Scientist: Our target is a SnoaL-like domain-containing protein from Gammaproteobacteria: MNSPSQTQDETRIRQLTETFEKATVRKDLDTIMAQYAADVRAFDAVGPLQFKGADAYRQHWQNCFDFCQGEGYFEISELEVNVSGDLAYSHFLSHCGGTDEKGDMQSGWMRGSRCWRRQDGDWKVVHEHFSMPFDMASGQVNFGIEPEPRAGIAS

The starting design is a 92-residue minibinder: MSHIERAKALVDEIIKAMQSVDPDSPPYEAFRVAKEAVRSLYFGKTSVTYDEAERVRNAVLRQRSKISDPKAKEVLQSIADQIAEMMEELAQ

Folding the sequences together gives this model.
Amino acid sequence: MNSPSQTQDETRIRQLTETFEKATVRKDLDTIMAQYAADVRAFDAVGPLQFKGADAYRQHWQNCFDFCQGEGYFEISELEVNVSGDLAYSHFLSHCGGTDEKGDMQSGWMRGSRCWRRQDGDWKVVHEHFSMPFDMASGQVNFGIEPEPRAGIAS
Amino acid sequence: MSHIERAKALVDEIIKAMQSVDPDSPPYEAFRVAKEAVRSLYFGKTSVTYDEAERVRNAVLRQRSKISDPKAKEVLQSIADQIAEMMEELAQ
């Protein structure tokens, strides 16, 4: 059992993660960017090798939203959060996608990790890493890999 | 299309419906739960059985019963009806 302060911190990071999930669905860039530290270091699955600082990463988020023509889809699952003092990390799976120009759903599973630092009385993301598995033989991203369905199917 | 491929297409249909409603709304959550139920038809499987399809159809209809939005209820009914079509084929 975690200490009361670790439980409160874990609860807060889970709330922030849900906020991030829904803001991504809504393409609410201001809400998304509010979670990052000014000096965030980000490794996204697409685009340049890395992003240094919130301004660069904001532009990247904007570019991704501009590239997607239809409504987006983003759902986080298997979220785990670990807190130690003023640092924390979390990792999760995310199901991302959108509708292509033919009206067909294109989606795939990614994994994400976030490193957090307590800052000015709340938690800020100082590092974020998204990636997708690829097939070594072909060099292609494997869009067909899925995790087990979430519990609660029969309830 | 195989039954496995049809089940995957149903997941895509539900996700499209999720994109059309507010993520804080009751229909969104009902769609999410129904989507996970439908994913169980094909995850780790090469074929769909009648009993699995019946269980998942019932789960989808249970989600339908929890919401009041007519358009969202129609989506879940359509999903359930398509699973019933698979059940008819599996019974032959």

How does it sit on the target?

Colleague: Structures and binding changes here are all computed, with nothing measured at the bench. The binder's first helix lies against target Y73 and M105, and the following loop meets target K22 and R26. Its second helix runs past target E75 and along the target loop from E146 to I153.

Scientist: The first round is E36->M, in the second helix. What happens?

Colleague: Predicted affinity is much lower. The glutamate touches target R150 and I153 and hydrogen-bonds to the R150 backbone, despite lying near the negative target E75. The methionine variant cannot be placed reliably, so it offers no contacts to explain the loss.

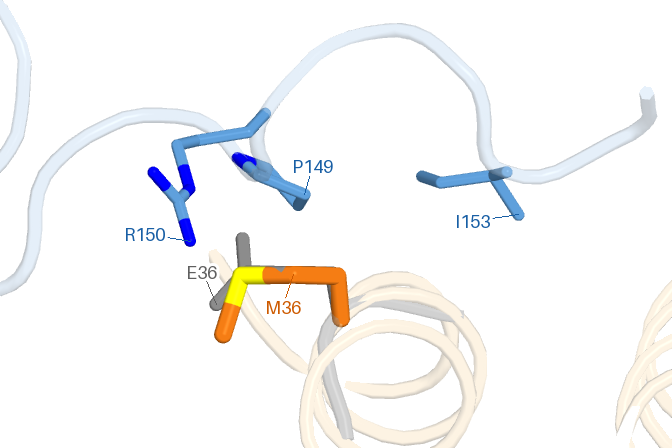
E36->M is overlaid on the earlier pose near target P149, R150 and I153, with the old side chain gray, the new one orange and target residues blue. In every panel, a dashed line is a polar contact in that particular model; the discussion ignores those that don't recur across predictions.

Scientist: What about P23->V, in the loop after the first helix?

Colleague: Predicted affinity is essentially unchanged. Valine rests against target K22, V25 and R26 just as proline does, suggesting that either small nonpolar residue serves. Proline stays.

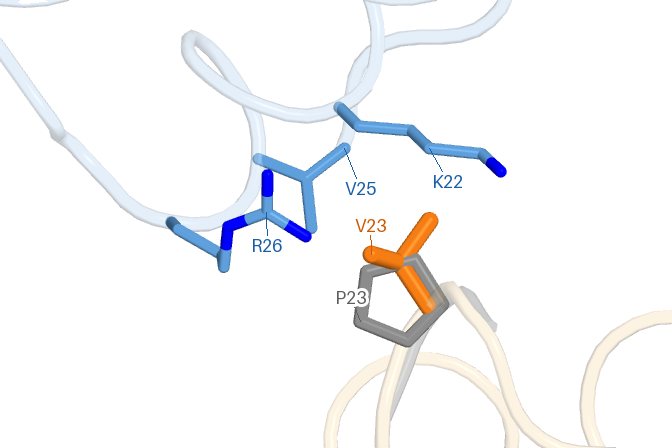
P23->V is shown beside target K22, V25 and R26.

Scientist: And K35->E, in the second helix?

Colleague: That gives far lower predicted affinity. Lysine forms a salt bridge with target E75, and glutamate would set like charges together. Repulsion is a plausible cause, though the variant has no dependable modelled position.

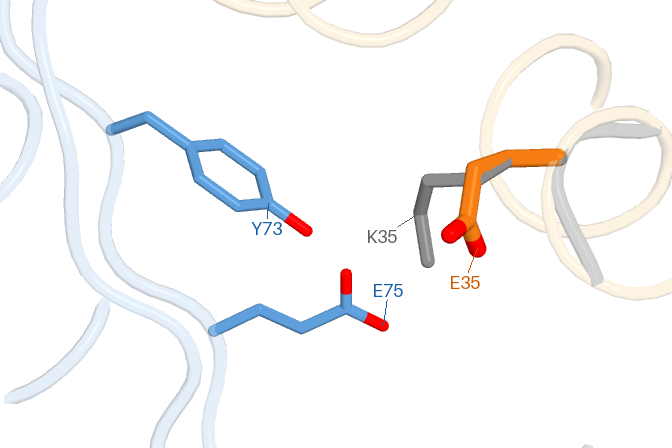
K35->E is overlaid on the earlier pose near target Y73 and E75.

Scientist: How does Q19->M fare, in the first helix?

Colleague: Predicted affinity is higher, making this the best design so far. Glutamine hydrogen-bonds to target T99 and the E71 backbone. Methionine gives up those bonds, keeps touching target E71 and G72, and also reaches Y73, G98 and M105. Binder K16 gains contact with target T99. Broader nonpolar packing seems to outweigh the lost bonds.

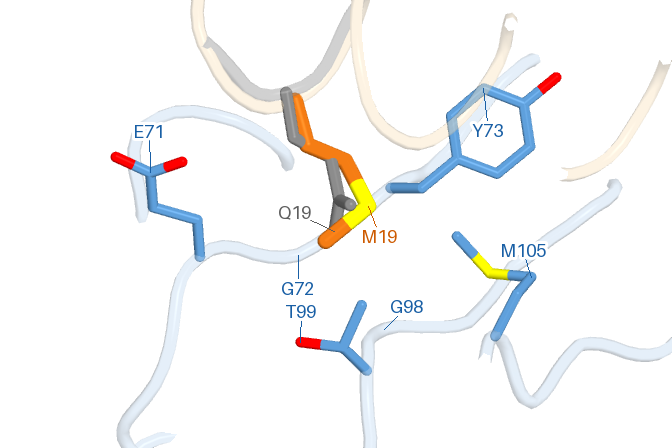
Q19->M is shown among target E71, G72, Y73, G98, T99 and M105.

Scientist: Keeping M19, what does S40->V do in the second helix?

Colleague: It raises predicted affinity, so the best design so far now carries M19 and V40. Both serine and valine touch target P149, but valine's methyl groups probably suit the proline ring better than a hydroxyl does. Binder F43 also gains contact with target E146, while binder E36 loses its packing and hydrogen bond with target R150.

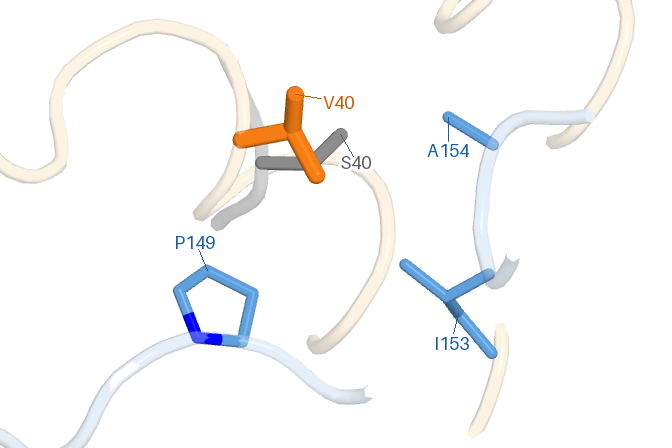
S40->V appears with target P149, I153 and A154.

Scientist: What does E36->M do on this new background?

Colleague: Predicted affinity is again much lower. Here glutamate touches only target I153, and methionine touches target R150 instead. That swap hardly explains so large a drop, but losing a negative charge near the arginine may matter.

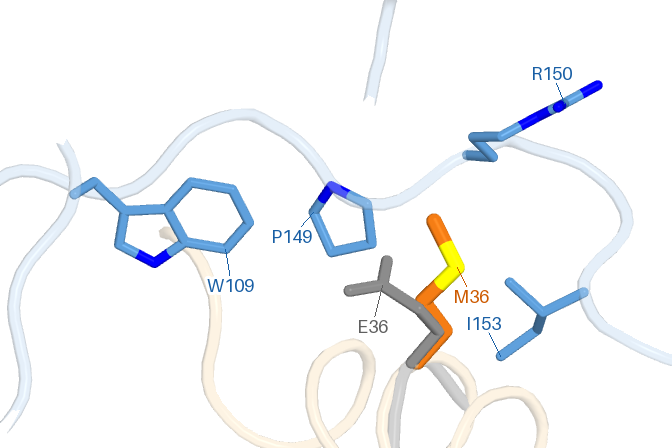
E36->M is shown near target W109, P149, R150 and I153.

Scientist: And D12->N, in the first helix?

Colleague: There is little change in predicted affinity. Both side chains lie against target M105, so the charge appears dispensable. The design keeps D12.

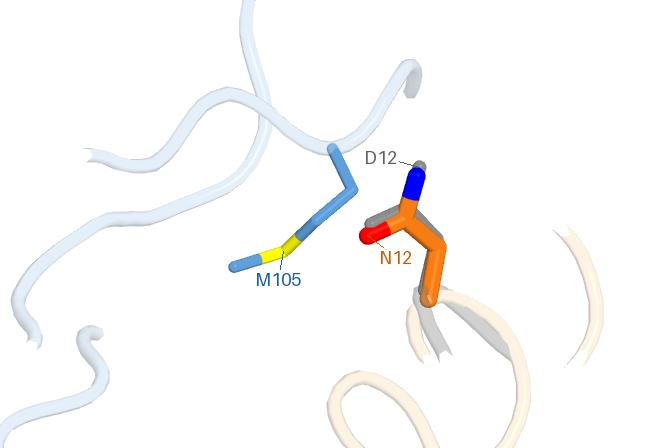
D12->N appears beside target M105.

Scientist: What comes of E36->K?

Colleague: Much lower predicted affinity. Glutamate's contact with target I153 goes, and lysine only grazes target P149. Binder K35 gains a hydrogen bond to target H95, while binder K16 leaves target T99. A positive charge may be unwelcome so near target R150.

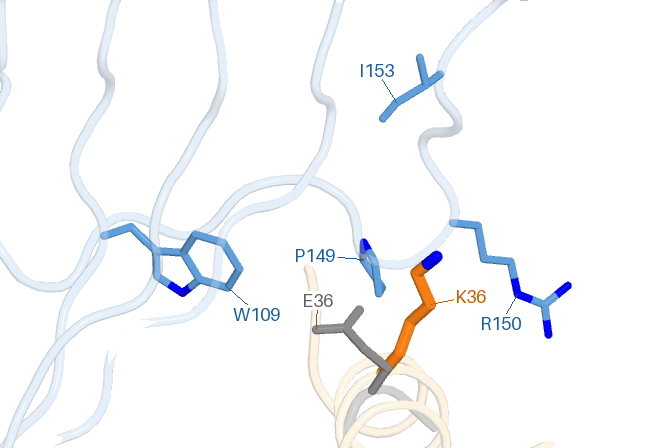
E36->K is shown with target W109, P149, R150 and I153.

Scientist: And E36->D?

Colleague: Predicted affinity holds about level, so E36 stays. Aspartate keeps the contact with target I153 and forms a salt bridge with target R150, but lies close to the negative target E75, perhaps offsetting the gain. Binder A59 also meets target A154. Taken with methionine and lysine, this suggests that the position needs a negative charge.

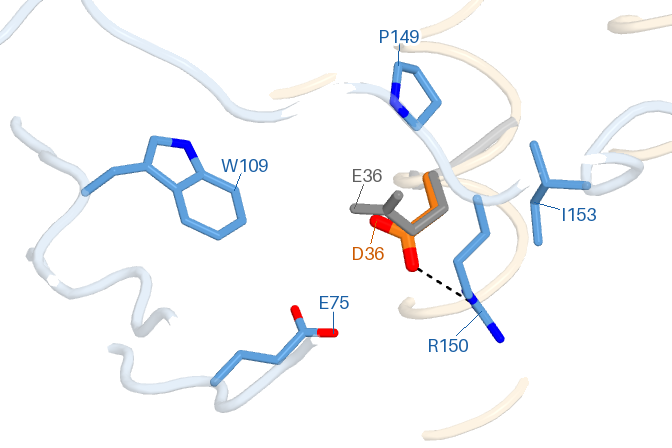
E36->D appears among target E75, W109, P149, R150 and I153.

Scientist: Back in the first helix, what about I15->W?

Colleague: Predicted affinity falls sharply. Tryptophan keeps isoleucine's contacts with target Y73 and M105 and adds H95. However, binder D12 loses target M105, and binder K16 loses both target T99 and its hydrogen bond to the target G103 backbone. The bulky ring probably pushes its neighbours off the surface.

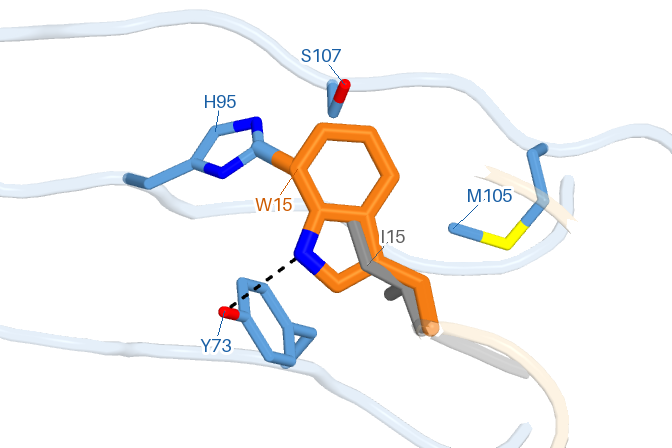
I15->W is shown with target Y73, H95, M105 and S107.

Scientist: What does R32->Q do, in the second helix?

Colleague: It leaves predicted affinity about the same and is not kept. Arginine's salt bridge with target E75 becomes a hydrogen bond, with packing preserved. Binder V33 meets target I153, and binder E36 regains its bond to the target R150 backbone. A neutral polar partner seems sufficient here.

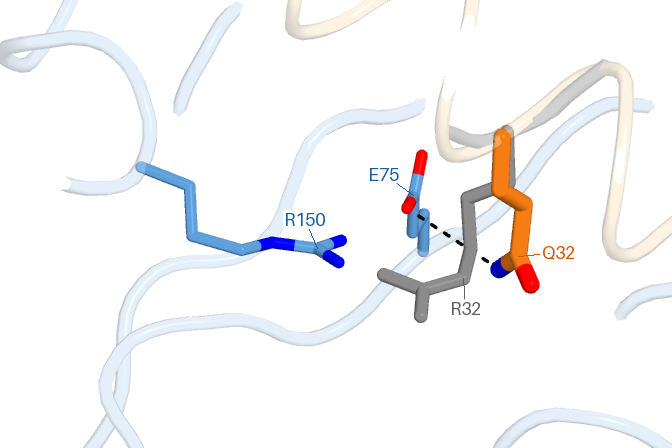
R32->Q appears beside target E75 and R150.

Scientist: And F43->K, in the loop after that helix?

Colleague: Predicted affinity is lower. Like phenylalanine, lysine lies along target E146, P147, E148 and P149, and it even adds a hydrogen bond to the E146 backbone. The contacts alone don't explain the loss, though an aromatic ring may fit this proline-rich stretch better than a flexible, charged chain.

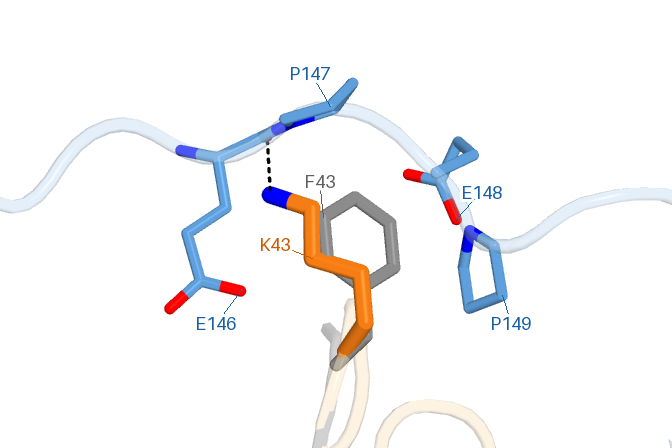
F43->K is shown along target E146, P147, E148 and P149.

Scientist: How does the neighbouring substitution Y42->P turn out?

Colleague: It lowers predicted affinity. Tyrosine leans on target E146 and hydrogen-bonds to it, whereas proline makes no lasting contact and may distort the second helix. Binder E36 also trades its contact with target I153 for a bond to the target R150 backbone.

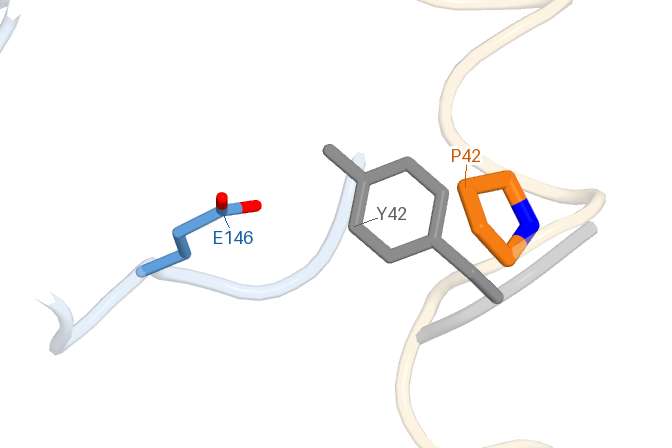
Y42->P appears beside target E146.

Scientist: And Y42->W?

Colleague: Predicted affinity is far lower than for the best design so far. Tryptophan still touches target E146 but lacks the hydrogen bond, while binder E36 recovers its contacts with target R150. Both replacements point to the tyrosine hydroxyl being useful, although the contacts leave unclear why tryptophan costs more than proline.

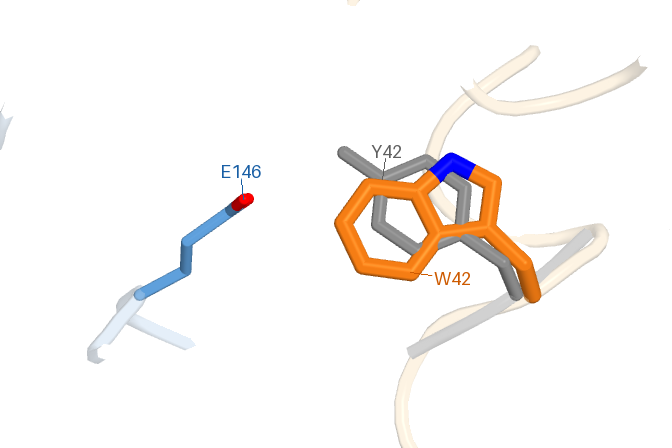
Y42->W is shown beside target E146.

Scientist: What about F43->W?

Colleague: Predicted affinity barely moves, and F43 stays. Tryptophan covers the same target stretch, E146 to P149, adding hydrogen bonds to the E146 and P147 backbones. Elsewhere, the backbone of binder P23 bonds to target K22, while binder D24 stops packing against that lysine. Considering F43->K too, the ring seems to count for more than extra hydrogen bonds.

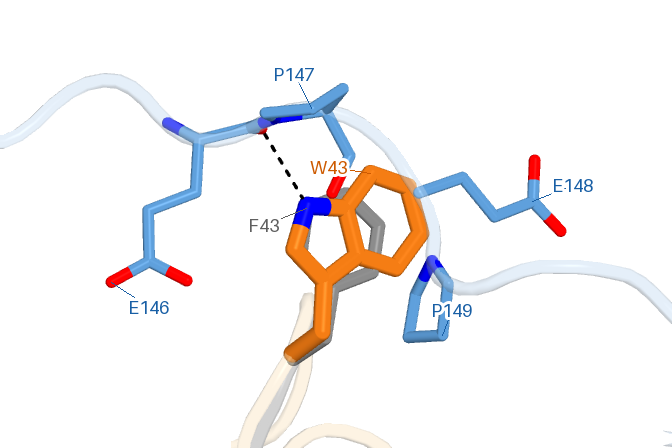
F43->W appears along target E146, P147, E148 and P149.

Scientist: And R39->M, in the second helix?

Colleague: This round gives lower predicted affinity. Arginine forms a salt bridge with target E146, bonds to the target P147 backbone and touches P149. Methionine only rests against E146 and P149. Binder E36 gains contacts with target P149 and R150, but binder K16 loses target T99 and binder F43 loses target E146. Packing apparently cannot replace arginine's polar interactions.

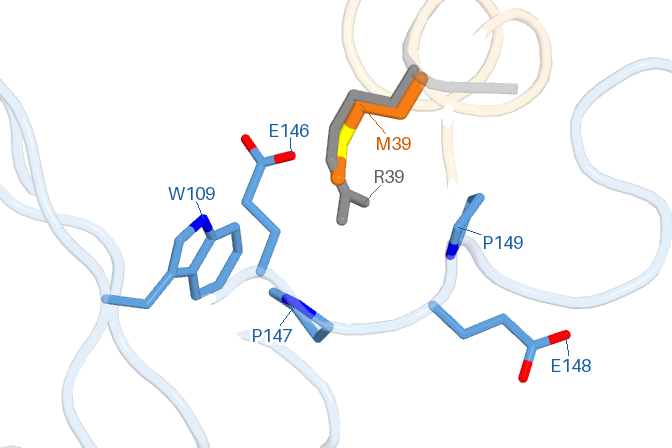
R39->M is shown with target W109, E146, P147, E148 and P149.

Scientist: Which design is best overall?

Colleague: The one carrying Q19->M/S40->V, with much higher predicted affinity than the start. Its interface is modelled with confidence and also includes a hydrogen bond from binder R62, in the third helix, to the target S155 backbone. Its sequence is: MSHIERAKALVDEIIKAMMSVDPDSPPYEAFRVAKEAVRVLYFGKTSVTYDEAERVRNAVLRQRSKISDPKAKEVLQSIADQIAEMMEELAQ

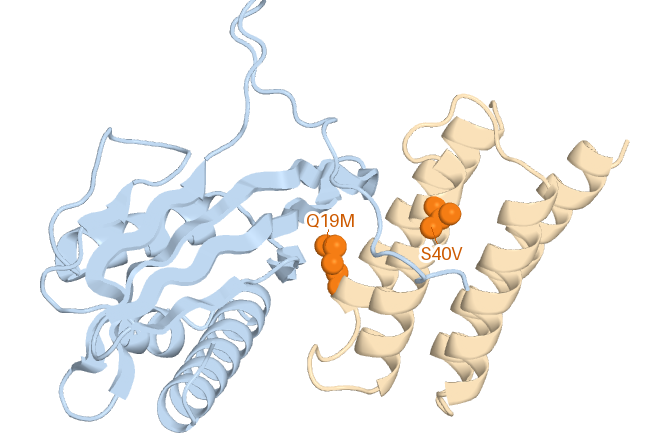
The whole final complex is shown with the target pale blue, the binder pale orange and the side chains from Q19->M/S40->V as orange spheres.

Scientist: So what does this target want from a binder?

Colleague: The predictions favor nonpolar packing in two places. Around target Y73 and M105, that means methionine at binder position 19 and a modest side chain such as isoleucine at 15. Around target P149, it means valine at 40 and an aromatic ring at 43.

They also favor matched polar partners: binder K35 for target E75, binder R39 and Y42 for target E146, and an acidic residue at binder position 36, near target R150. Binder positions 12, 23 and 32 tolerate the mild substitutions tried.

The changes to avoid in the binder are reversing the charge at 35, removing or reversing it at 36, tryptophan at 15, lysine at 43, and giving up the polar contacts of R39 or Y42.